Interviewer: The site on this bacterial target, a YhcG N-terminal domain-containing protein, puts leucines and aromatic rings beside asparagines and positively charged side chains. A nanobody has to cover the greasy part while accommodating the polar part. Here are the two chains.

Target: MEIAHISQEYIQAVKDIKSAILKSRYAAAKQANKELLKLYYSVGGYVSAHSRDGYWGSNAIESIAKGLQQELPGLRGFSARNIKNMRMFYEQWSP

Starting nanobody: DVQLVESGGGLVQPGGSLRLSCAASESISDDDMMAWYRQGPGEQRELVAVIFPGDFTKYADSVKGRFTISRDNAKNMVYLLMSNLRPEDTAVYYCNRLSEKPWGQGTQVTVSS

Co-folded model of the target and the binder:
């Protein structure tokens, strides 16, 4: 019966294409997370070097966070609190 | 100011599992970095796990593959699922918004035969 064979071919094609889609989505998400981690380390290191050596005033991180919001409206995750967290993350978990 | 209360600790045998919970007094945003710390007997407090904006995670090498941090923003909860526990995991565990103070009471985890 040729009809059953054709139906089986479509089922397998869907499985194969689904697998390829999911693999691609996972790889893209994994790469995005790597880039965000690199960014957070870089910001943390920059802030660590400038704030811990006493070159910056006591409100520097707050001012930077405000400036980032002005330059990149809608930016998420770069509050003054999170920038301080990136500094601590860098200092405790430097590779 | 958000209040964070840790719970779920206890005495377990080596190889056992526990899930720690961290209840927040108000909403935790998915934009917040959240972390679990621990302090073992006579040791300095160390960062164990971090969950970042966008919910990707990072772990201390000593717990990688055994611990999982997660959060449920609908319930204002952060979790630490600990599996394959070892005696060196014995510590008071703290949840925190990283550099935010003050620290909570923590929850004691003791891994002993």
């Amino acid at each position: 019966m040729e009809i059953a064979h054709i139906s089986q071919e479509y089922i397998q094609a869907v499985k194969d294409i689904k697998s390829a889609i999911l693999k691609s989505r996972y790889a893209a998400a994994k790469q995005a997370n790597k880039e965000l981690l690199k960014l957070y380390y870089s910001v943390g290191g920059y802030v660590s070097a400038h704030s811990r050596d006493g070159y910056w005033g006591s409100n520097a991180i707050e001012s930077i966070a405000k400036g980032l919001q002005q330059e990149l409206p809608g930016l998420r995750g770069f509050s003054a609190r999170n920038i301080k967290n990136m500094r601590m993350f860098y200092e405790q978990w430097s590779p | 100011d958000v209040q964070l209360v840790e719970s779920g600790g206890g005495l377990v045998q080596p190889g056992g599992s526990l899930r720690l919970s961290c209840a927040a007094s108000e909403s935790i945003s998915d934009d917040d970095m959240m972390a679990w710390y621990r302090q073992g007997p006579g040791e300095q407090r160390e960062l164990v796990a971090v969950i970042f904006p966008g919910d990707f995670t990072k772990y201390a090498d000593s717990v990688k593959g055994r611990f999982t941090i997660s959060r449920d923003n609908a319930k204002n909860m952060v979790y630490l699922l600990m599996s394959n526990l070892r005696p060196e995991d014995t510590a008071v565990y703290y949840c925190n918004r990283l550099s935010e103070k003050p620290w909570g009471q923590g929850t004691q985890v003791t891994v002993s035969s």

How do they meet?

Designer: Every structure and outcome we discuss is a model's prediction, not a measurement. Numbering runs sequentially along each chain, without an antibody scheme. The site is mostly helical. The binder's CDR2 lies against the target's Leu36, Leu37, Tyr40, Phe89 and Trp93. Aspartates in CDR1 pair with the target's Arg76 and Arg81, and CDR3 runs past the target's Asn85. Each design is compared with the template, meaning the best design so far.

Interviewer: What's Y59F likely to do to binding?

Designer: Likely nothing. The binder's Tyr59, in CDR2, only grazes the target's Trp93, and phenylalanine does the same. The hydroxyl that is removed seems to have no job at the interface. The starting sequence remains the template.

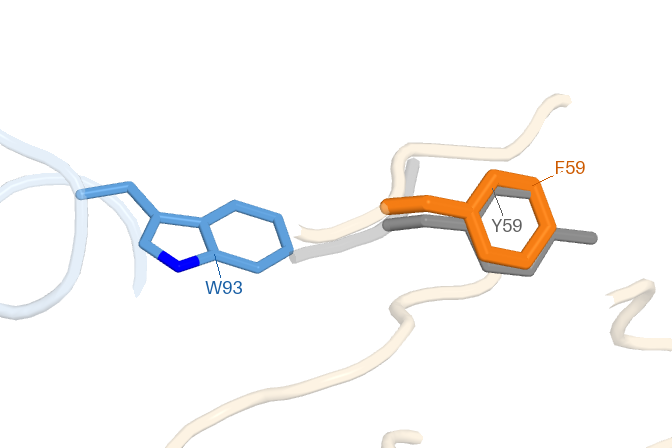
Y59F beside the target's Trp93, with the old side chain in gray, the new one in orange and target residues in blue. In every panel, a dashed line is a polar contact in that particular model; the text goes by what most predictions agree on, which may be fewer bonds.

Interviewer: Is predicted binding better after L98I, or not?

Designer: Not better; about the same. The binder's Leu98, in CDR3, rests against the target's Asn85, while isoleucine, which branches closer to the backbone, hardly reaches it. That contact appears to be worth little, and the template keeps leucine.

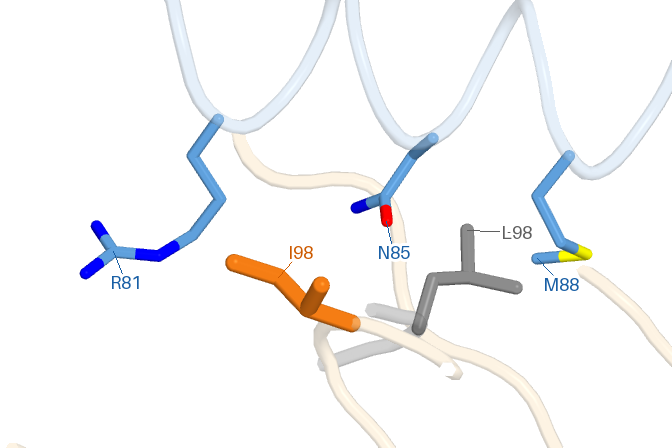
L98I with the target's Arg81, Asn85 and Met88.

Interviewer: Assess whether the R97G variant is likely to gain or lose affinity.

Designer: Likely to gain. The binder's Arg97, in CDR3, makes a backbone hydrogen bond to the target's Asn85, but it also holds a positive charge near the target's Arg81. Glycine only brushes those two residues. Around it, the binder's Glu26 forms a salt bridge with Arg81, and the binder's Met33 gains a backbone hydrogen bond to Asn85 and contact with the target's Met86, although the binder's Leu98 leaves Asn85. I infer that shedding both charge and bulk lets the neighboring residues settle. This design becomes the template.

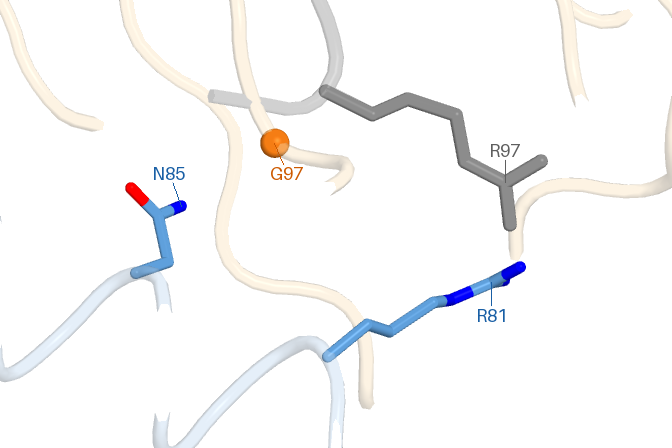
R97G with the target's Arg81 and Asn85.

Interviewer: What's the predicted effect of M33V on binding?

Designer: Negative, and strongly so. The binder's Met33, in CDR1, lies against the target's Asn85, Met86 and Phe89, with backbone hydrogen bonds to the target's Asn82 and Asn85. With valine, no reliable bound arrangement emerges, so I can't describe new contacts. A short, branched side chain plausibly can't fill the space that methionine reaches into. Methionine stays.

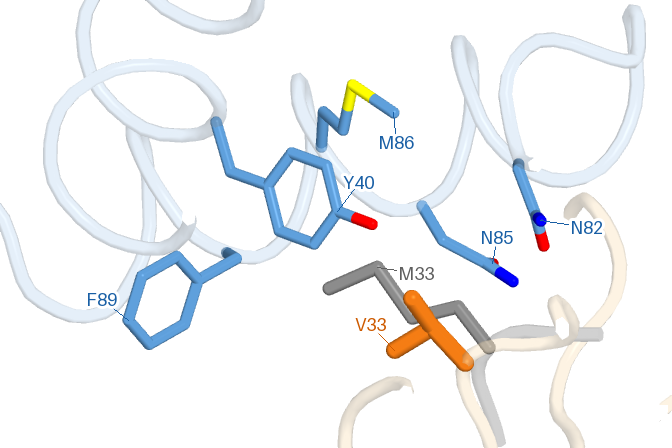
M33V with the target's Tyr40, Asn82, Asn85, Met86 and Phe89.

Interviewer: What's the expected binding outcome of N96F?

Designer: No meaningful shift. The binder's Asn96, in CDR3, makes only glancing contact with the target's Asn85, whereas phenylalanine sits against both that residue and the target's Met88. But the binder's Leu47 and Val50 lose their packing on the target's Gln92 and Trp93, respectively. The gains and losses may cancel, and the template is unchanged.

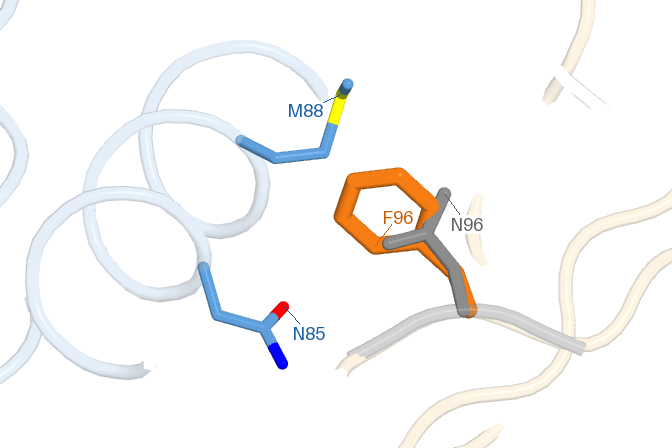
N96F with the target's Asn85 and Met88.

Interviewer: What's L98P likely to do to binding?

Designer: Likely very little. In this template the binder's Leu98 leans on the target's Arg81. Proline gives that up and just skims the target's Met88. Meanwhile the binder's Asn96 gains a hydrogen bond to the target's Asn85, and the binder's Glu100 a salt bridge with the target's Arg87. The loop seems to trade one set of contacts for a comparable one, so proline isn't carried forward.

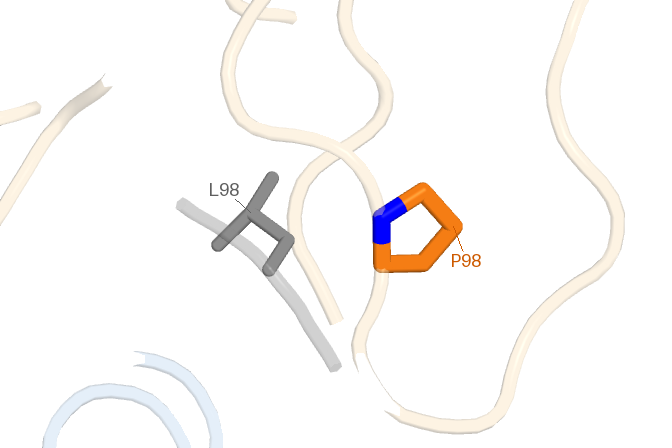
L98P, with the old binder laid onto the new pose and no target residue close enough to be drawn.

Interviewer: Is binding predicted to be better after L98W, or not?

Designer: Better, yes. Like leucine, tryptophan lies on the target's Arg81, but it offers a broad aromatic face, a favorable partner for arginine's flat, charged end. The binder's Gly97 gains a backbone hydrogen bond to Arg81, the binder's Asp32 closes against it, and the binder's Ala60 reaches the target's Trp93. Salt bridges from the binder's Glu26 to Arg81 and Glu100 to the target's Lys84 are lost. A snugger fit around the arginine apparently outweighs them. The template now carries R97G+L98W.

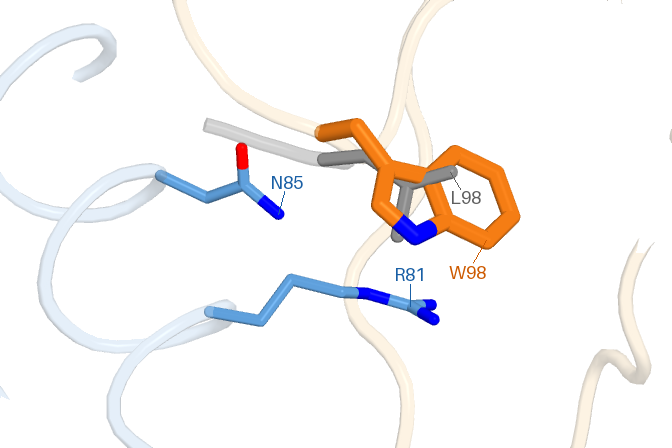
L98W with the target's Arg81 and Asn85.

Interviewer: Is the W98Q variant likely to gain or lose affinity?

Designer: Likely to lose. Glutamine still touches the target's Arg81, and the binder's Glu100 picks up contact with the target's Lys84. However, the contacts that arrived with tryptophan, from the binder's Asp32, Ala60 and Gly97, disappear. That suggests touching the arginine isn't enough, and the large ring helps organize its surroundings. Tryptophan stays.

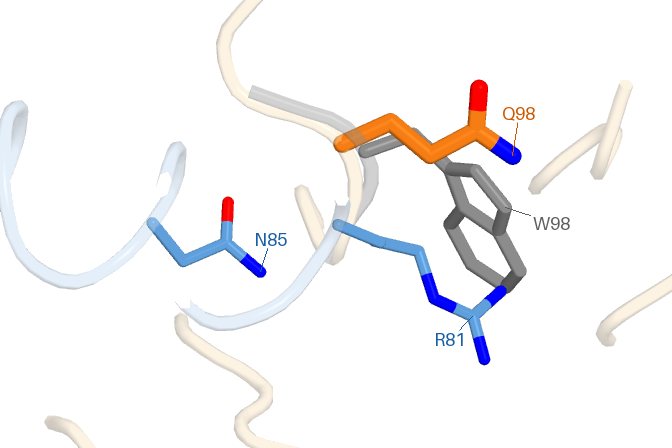
W98Q with the target's Arg81 and Asn85.

Interviewer: What's the modelled effect of F52Y on binding?

Designer: Positive. At this CDR2 position, either ring nestles against the target's Leu37, Tyr40 and Phe89. The differences lie nearby. The binder's Met33 trades its packing and hydrogen bond with the target's Asn85 for packing against the target's Tyr40 and Asn82. The binder's Ala35 meets Phe89, while the binder's Pro53 leaves Tyr40. No hydrogen bond appears for the added hydroxyl, so the gain may come from this repacking, though the contacts don't settle it. The template becomes F52Y+R97G+L98W.

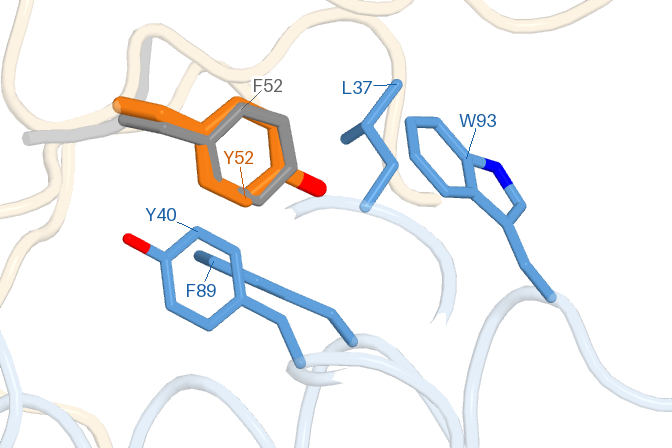
F52Y with the target's Leu37, Tyr40, Phe89 and Trp93.

Interviewer: What binding outcome is predicted for E100D?

Designer: No real change. The binder's Glu100, in CDR3, is only just in touch with the target's Arg87. The shorter aspartate makes a salt bridge with the target's Lys84, but the binder's Ser99 loses its backbone hydrogen bond to the target's Asn85. It looks like an even exchange, and the template keeps glutamate.

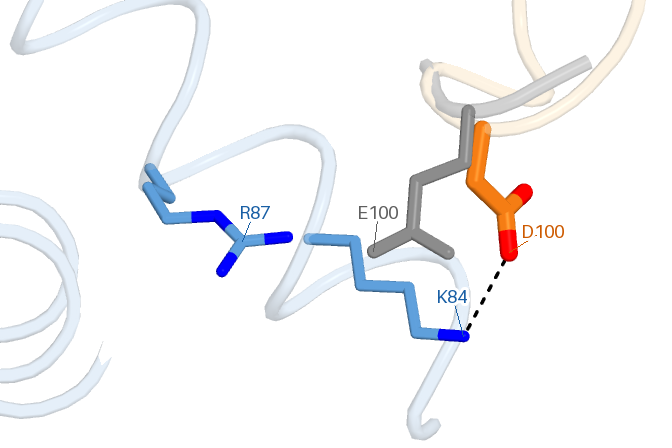
E100D with the target's Lys84 and Arg87.

Interviewer: What's F56K likely to do to binding?

Designer: Likely diminish it, by a lot. The binder's Phe56, in CDR2, covers the target's Asn33, Leu36 and Leu37. Lysine keeps the first two but loses Leu37, and the binder's Pro53 returning to the target's Tyr40 doesn't make up for it. The probable cost is placing a charged group, which prefers water, against a greasy patch. The mutation is dropped.

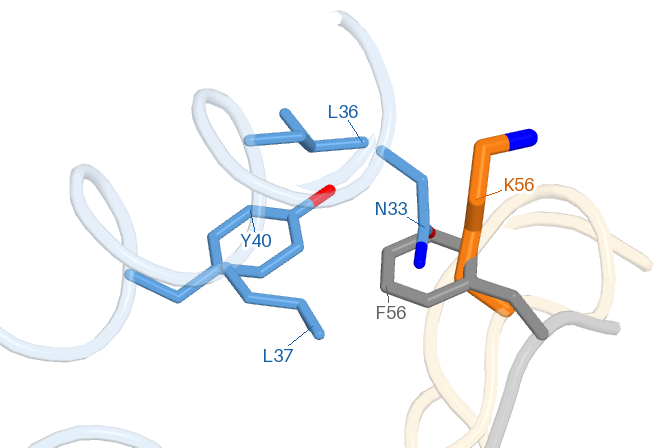
F56K with the target's Asn33, Leu36, Leu37 and Tyr40.

Interviewer: Is expected binding better after G97S, or not?

Designer: Not. It's much worse. In this template the binder's Gly97 makes backbone hydrogen bonds to the target's Arg81 and Asn85. Serine keeps only the Asn85 bond, and the binder's Ser99 loses its own bond to that asparagine. Serine is small and uncharged, so I suspect that even a little side chain crowds this spot, or that the loop needs a backbone shape that glycine adopts more easily. Glycine stays.

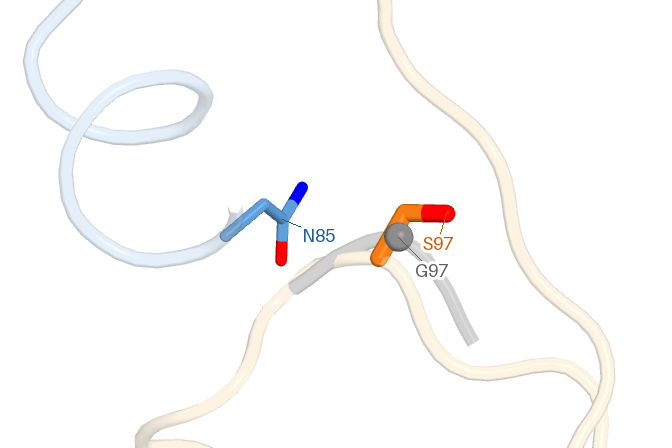
G97S with the target's Asn85.

Interviewer: Assess whether the K58L variant is likely to gain or lose affinity.

Designer: Likely to lose a great deal. The binder's Lys58, in CDR2, lies along the target's Trp93. Leucine keeps that contact and adds the target's Leu37, which sounds attractive. Yet the binder's framework residue Leu47 loses its packing on the target's Gln92 and its backbone hydrogen bonds to Gln92 and Trp93. A branched side chain may seat the nanobody differently, at the framework's expense. The template retains lysine.

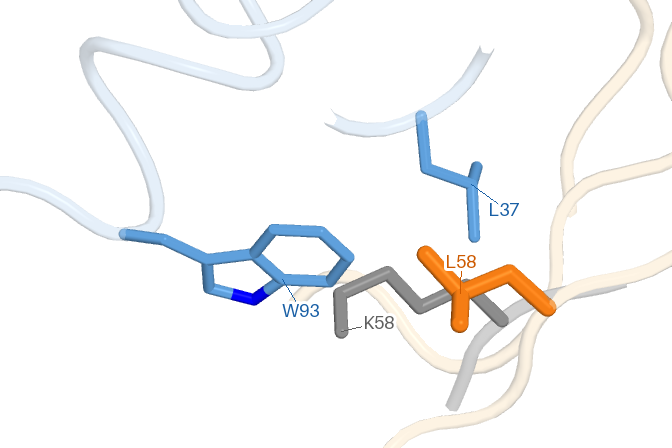
K58L with the target's Leu37 and Trp93.

Interviewer: What's the predicted effect of F56L on binding?

Designer: Neutral. Leucine covers the target's Asn33, Leu36 and Leu37 just as phenylalanine does. Taken with the lysine result, this suggests the patch needs a hydrophobic partner, though not necessarily an aromatic one. With no clear gain, phenylalanine remains in the template.

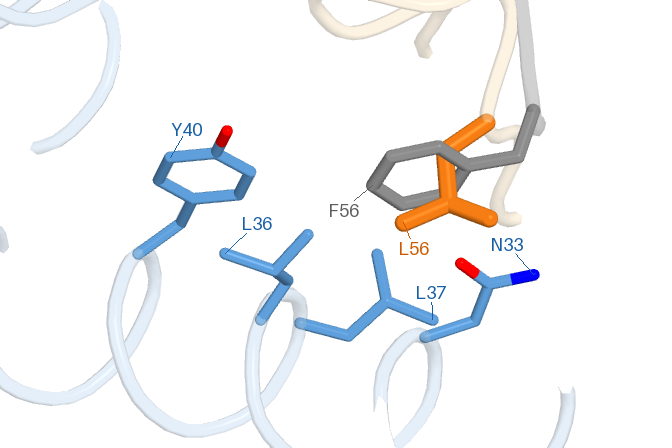
F56L with the target's Asn33, Leu36, Leu37 and Tyr40.

Interviewer: What's the computed binding outcome of M33L?

Designer: A reduction. The binder's Met33 now fits among the target's Tyr40, Asn82, Met86 and Phe89, with a backbone hydrogen bond to Asn82. Leucine preserves most of that and adds the target's Asn85, but no longer reaches Tyr40. It is predicted to cost less than valine did on an earlier template, which fits a preference for a long, flexible, unbranched side chain. We keep methionine.

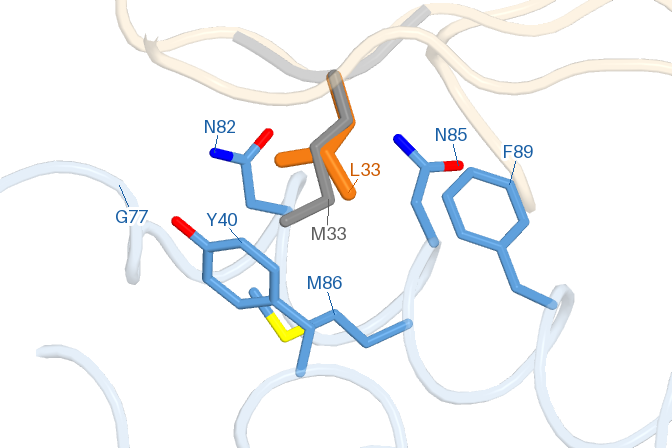
M33L with the target's Tyr40, Gly77, Asn82, Asn85, Met86 and Phe89.

Interviewer: What's G97R likely to do to binding?

Designer: Likely diminish it severely. This restores the starting residue, but with the binder's Tyr52 and Trp98 now present. Where glycine bonds through its backbone to the target's Arg81 and Asn85, arginine yields no trustworthy pose to inspect. Its bulk and its repulsion from Arg81 are both plausible causes. The template stays as it is.

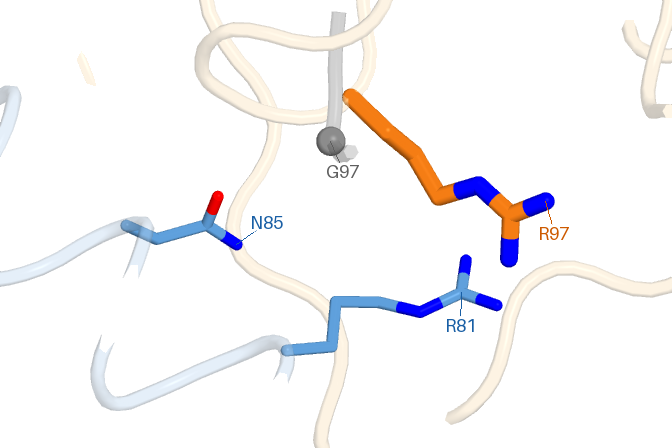
G97R with the target's Arg81 and Asn85.

Interviewer: Is modelled binding better after G97L, or not?

Designer: Not. It's far worse. Leucine keeps the backbone hydrogen bond to the target's Asn85 and loses the one to the target's Arg81. The binder's Asp32 stops packing against Arg81, and the binder's Leu47 loses its hydrogen bonds to the target's Gln92 and Trp93. Some older contacts return, including the salt bridge from the binder's Glu26 to Arg81, without compensating. Since serine, leucine and arginine all fare badly, charge alone can't be the problem; having any side chain seems to be. Glycine is retained.

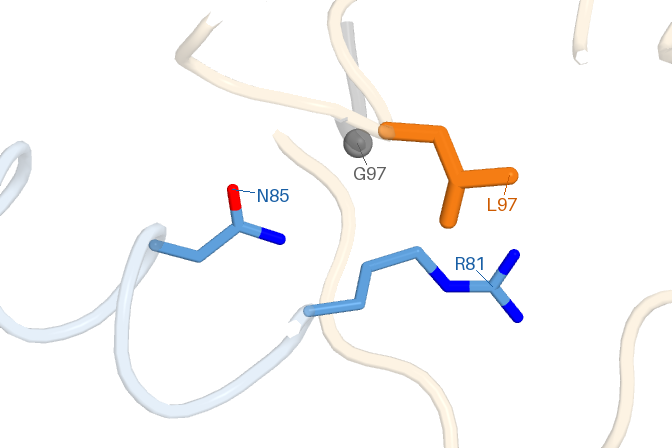
G97L with the target's Arg81 and Asn85.

Interviewer: Is the S99N variant likely to gain or lose affinity?

Designer: Likely neither; affinity probably holds. The binder's Ser99, in CDR3, rests on the target's Lys84 and makes a backbone hydrogen bond to the target's Asn85. Asparagine keeps the Lys84 contact and drops the bond, so that bond appears dispensable here. The template keeps serine.

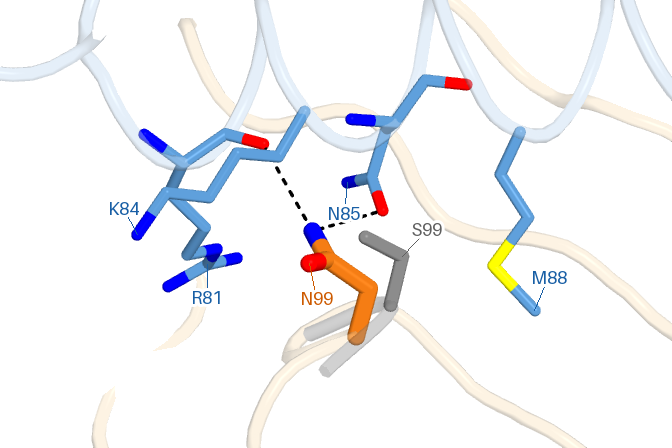
S99N with the target's Arg81, Lys84, Asn85 and Met88.

Interviewer: What's the expected effect of K58I on binding?

Designer: Negative, and sharply. Isoleucine leaves lysine's partner, the target's Trp93, for the target's Asn33 and Leu37. The binder's Val50 also comes off Trp93, and the binder's Leu47 loses its packing and hydrogen bond with the target's Gln92, while the binder's Pro53 gains the target's Gly77. As with leucine, contact with Leu37 comes with a looser framework grip. Lysine's long, unbranched chain and charged tip may suit the tryptophan ring better, though these designs can't separate shape from charge. Lysine stays.

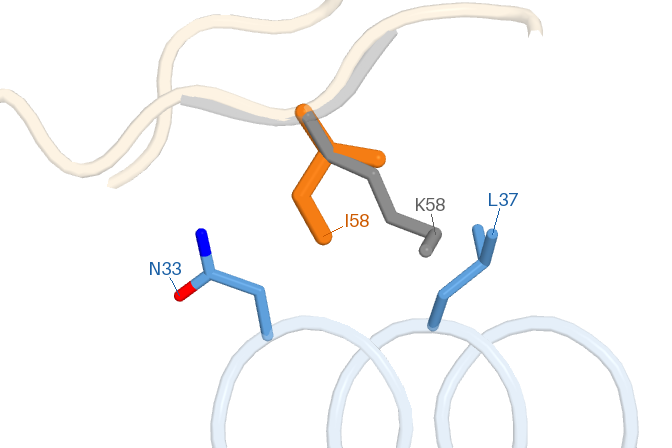
K58I with the target's Asn33 and Leu37, the old binder laid onto the new pose.

Interviewer: Which design comes out best overall?

Designer: The one carrying F52Y+R97G+L98W. It is predicted to bind far better than the starting nanobody, and its interface is modelled with confidence.

Final nanobody: DVQLVESGGGLVQPGGSLRLSCAASESISDDDMMAWYRQGPGEQRELVAVIYPGDFTKYADSVKGRFTISRDNAKNMVYLLMSNLRPEDTAVYYCNGWSEKPWGQGTQVTVSS

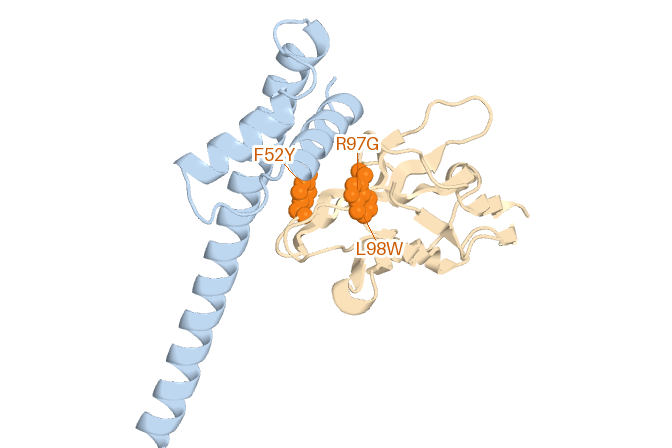
The whole final complex, with the target in pale blue, the binder in pale orange and the side chains that differ from the start as orange spheres.

Interviewer: So what does this target want from a binder?

Designer: Around the target's Arg81 and Asn85, the predictions favor glycine at binder position 97, letting the backbone make hydrogen bonds, and tryptophan at 98 to lie against the arginine. The binder's Asp31 and Asp32 supply salt bridges to the target's Arg76 and Arg81, though neither is varied here.

On the hydrophobic side, they favor methionine at binder position 33, reaching the target's Tyr40, Met86 and Phe89, and tyrosine at 52, against the target's Leu37, Tyr40 and Phe89. Position 56 takes phenylalanine or leucine over the target's leucines. Position 58 does best with lysine beside the target's Trp93, with the binder's Leu47 holding on to the target's Gln92 and Trp93. Binder positions 59, 96, 99 and 100 tolerate the mutations tried but gain nothing clear from them.

The predictions argue against a side chain at binder position 97, a positive charge at 56, and branched hydrophobic replacements at 33 or 58. They also warn against judging a mutation by its own new contacts, since an added salt bridge or greasy contact can come with losses elsewhere in the interface.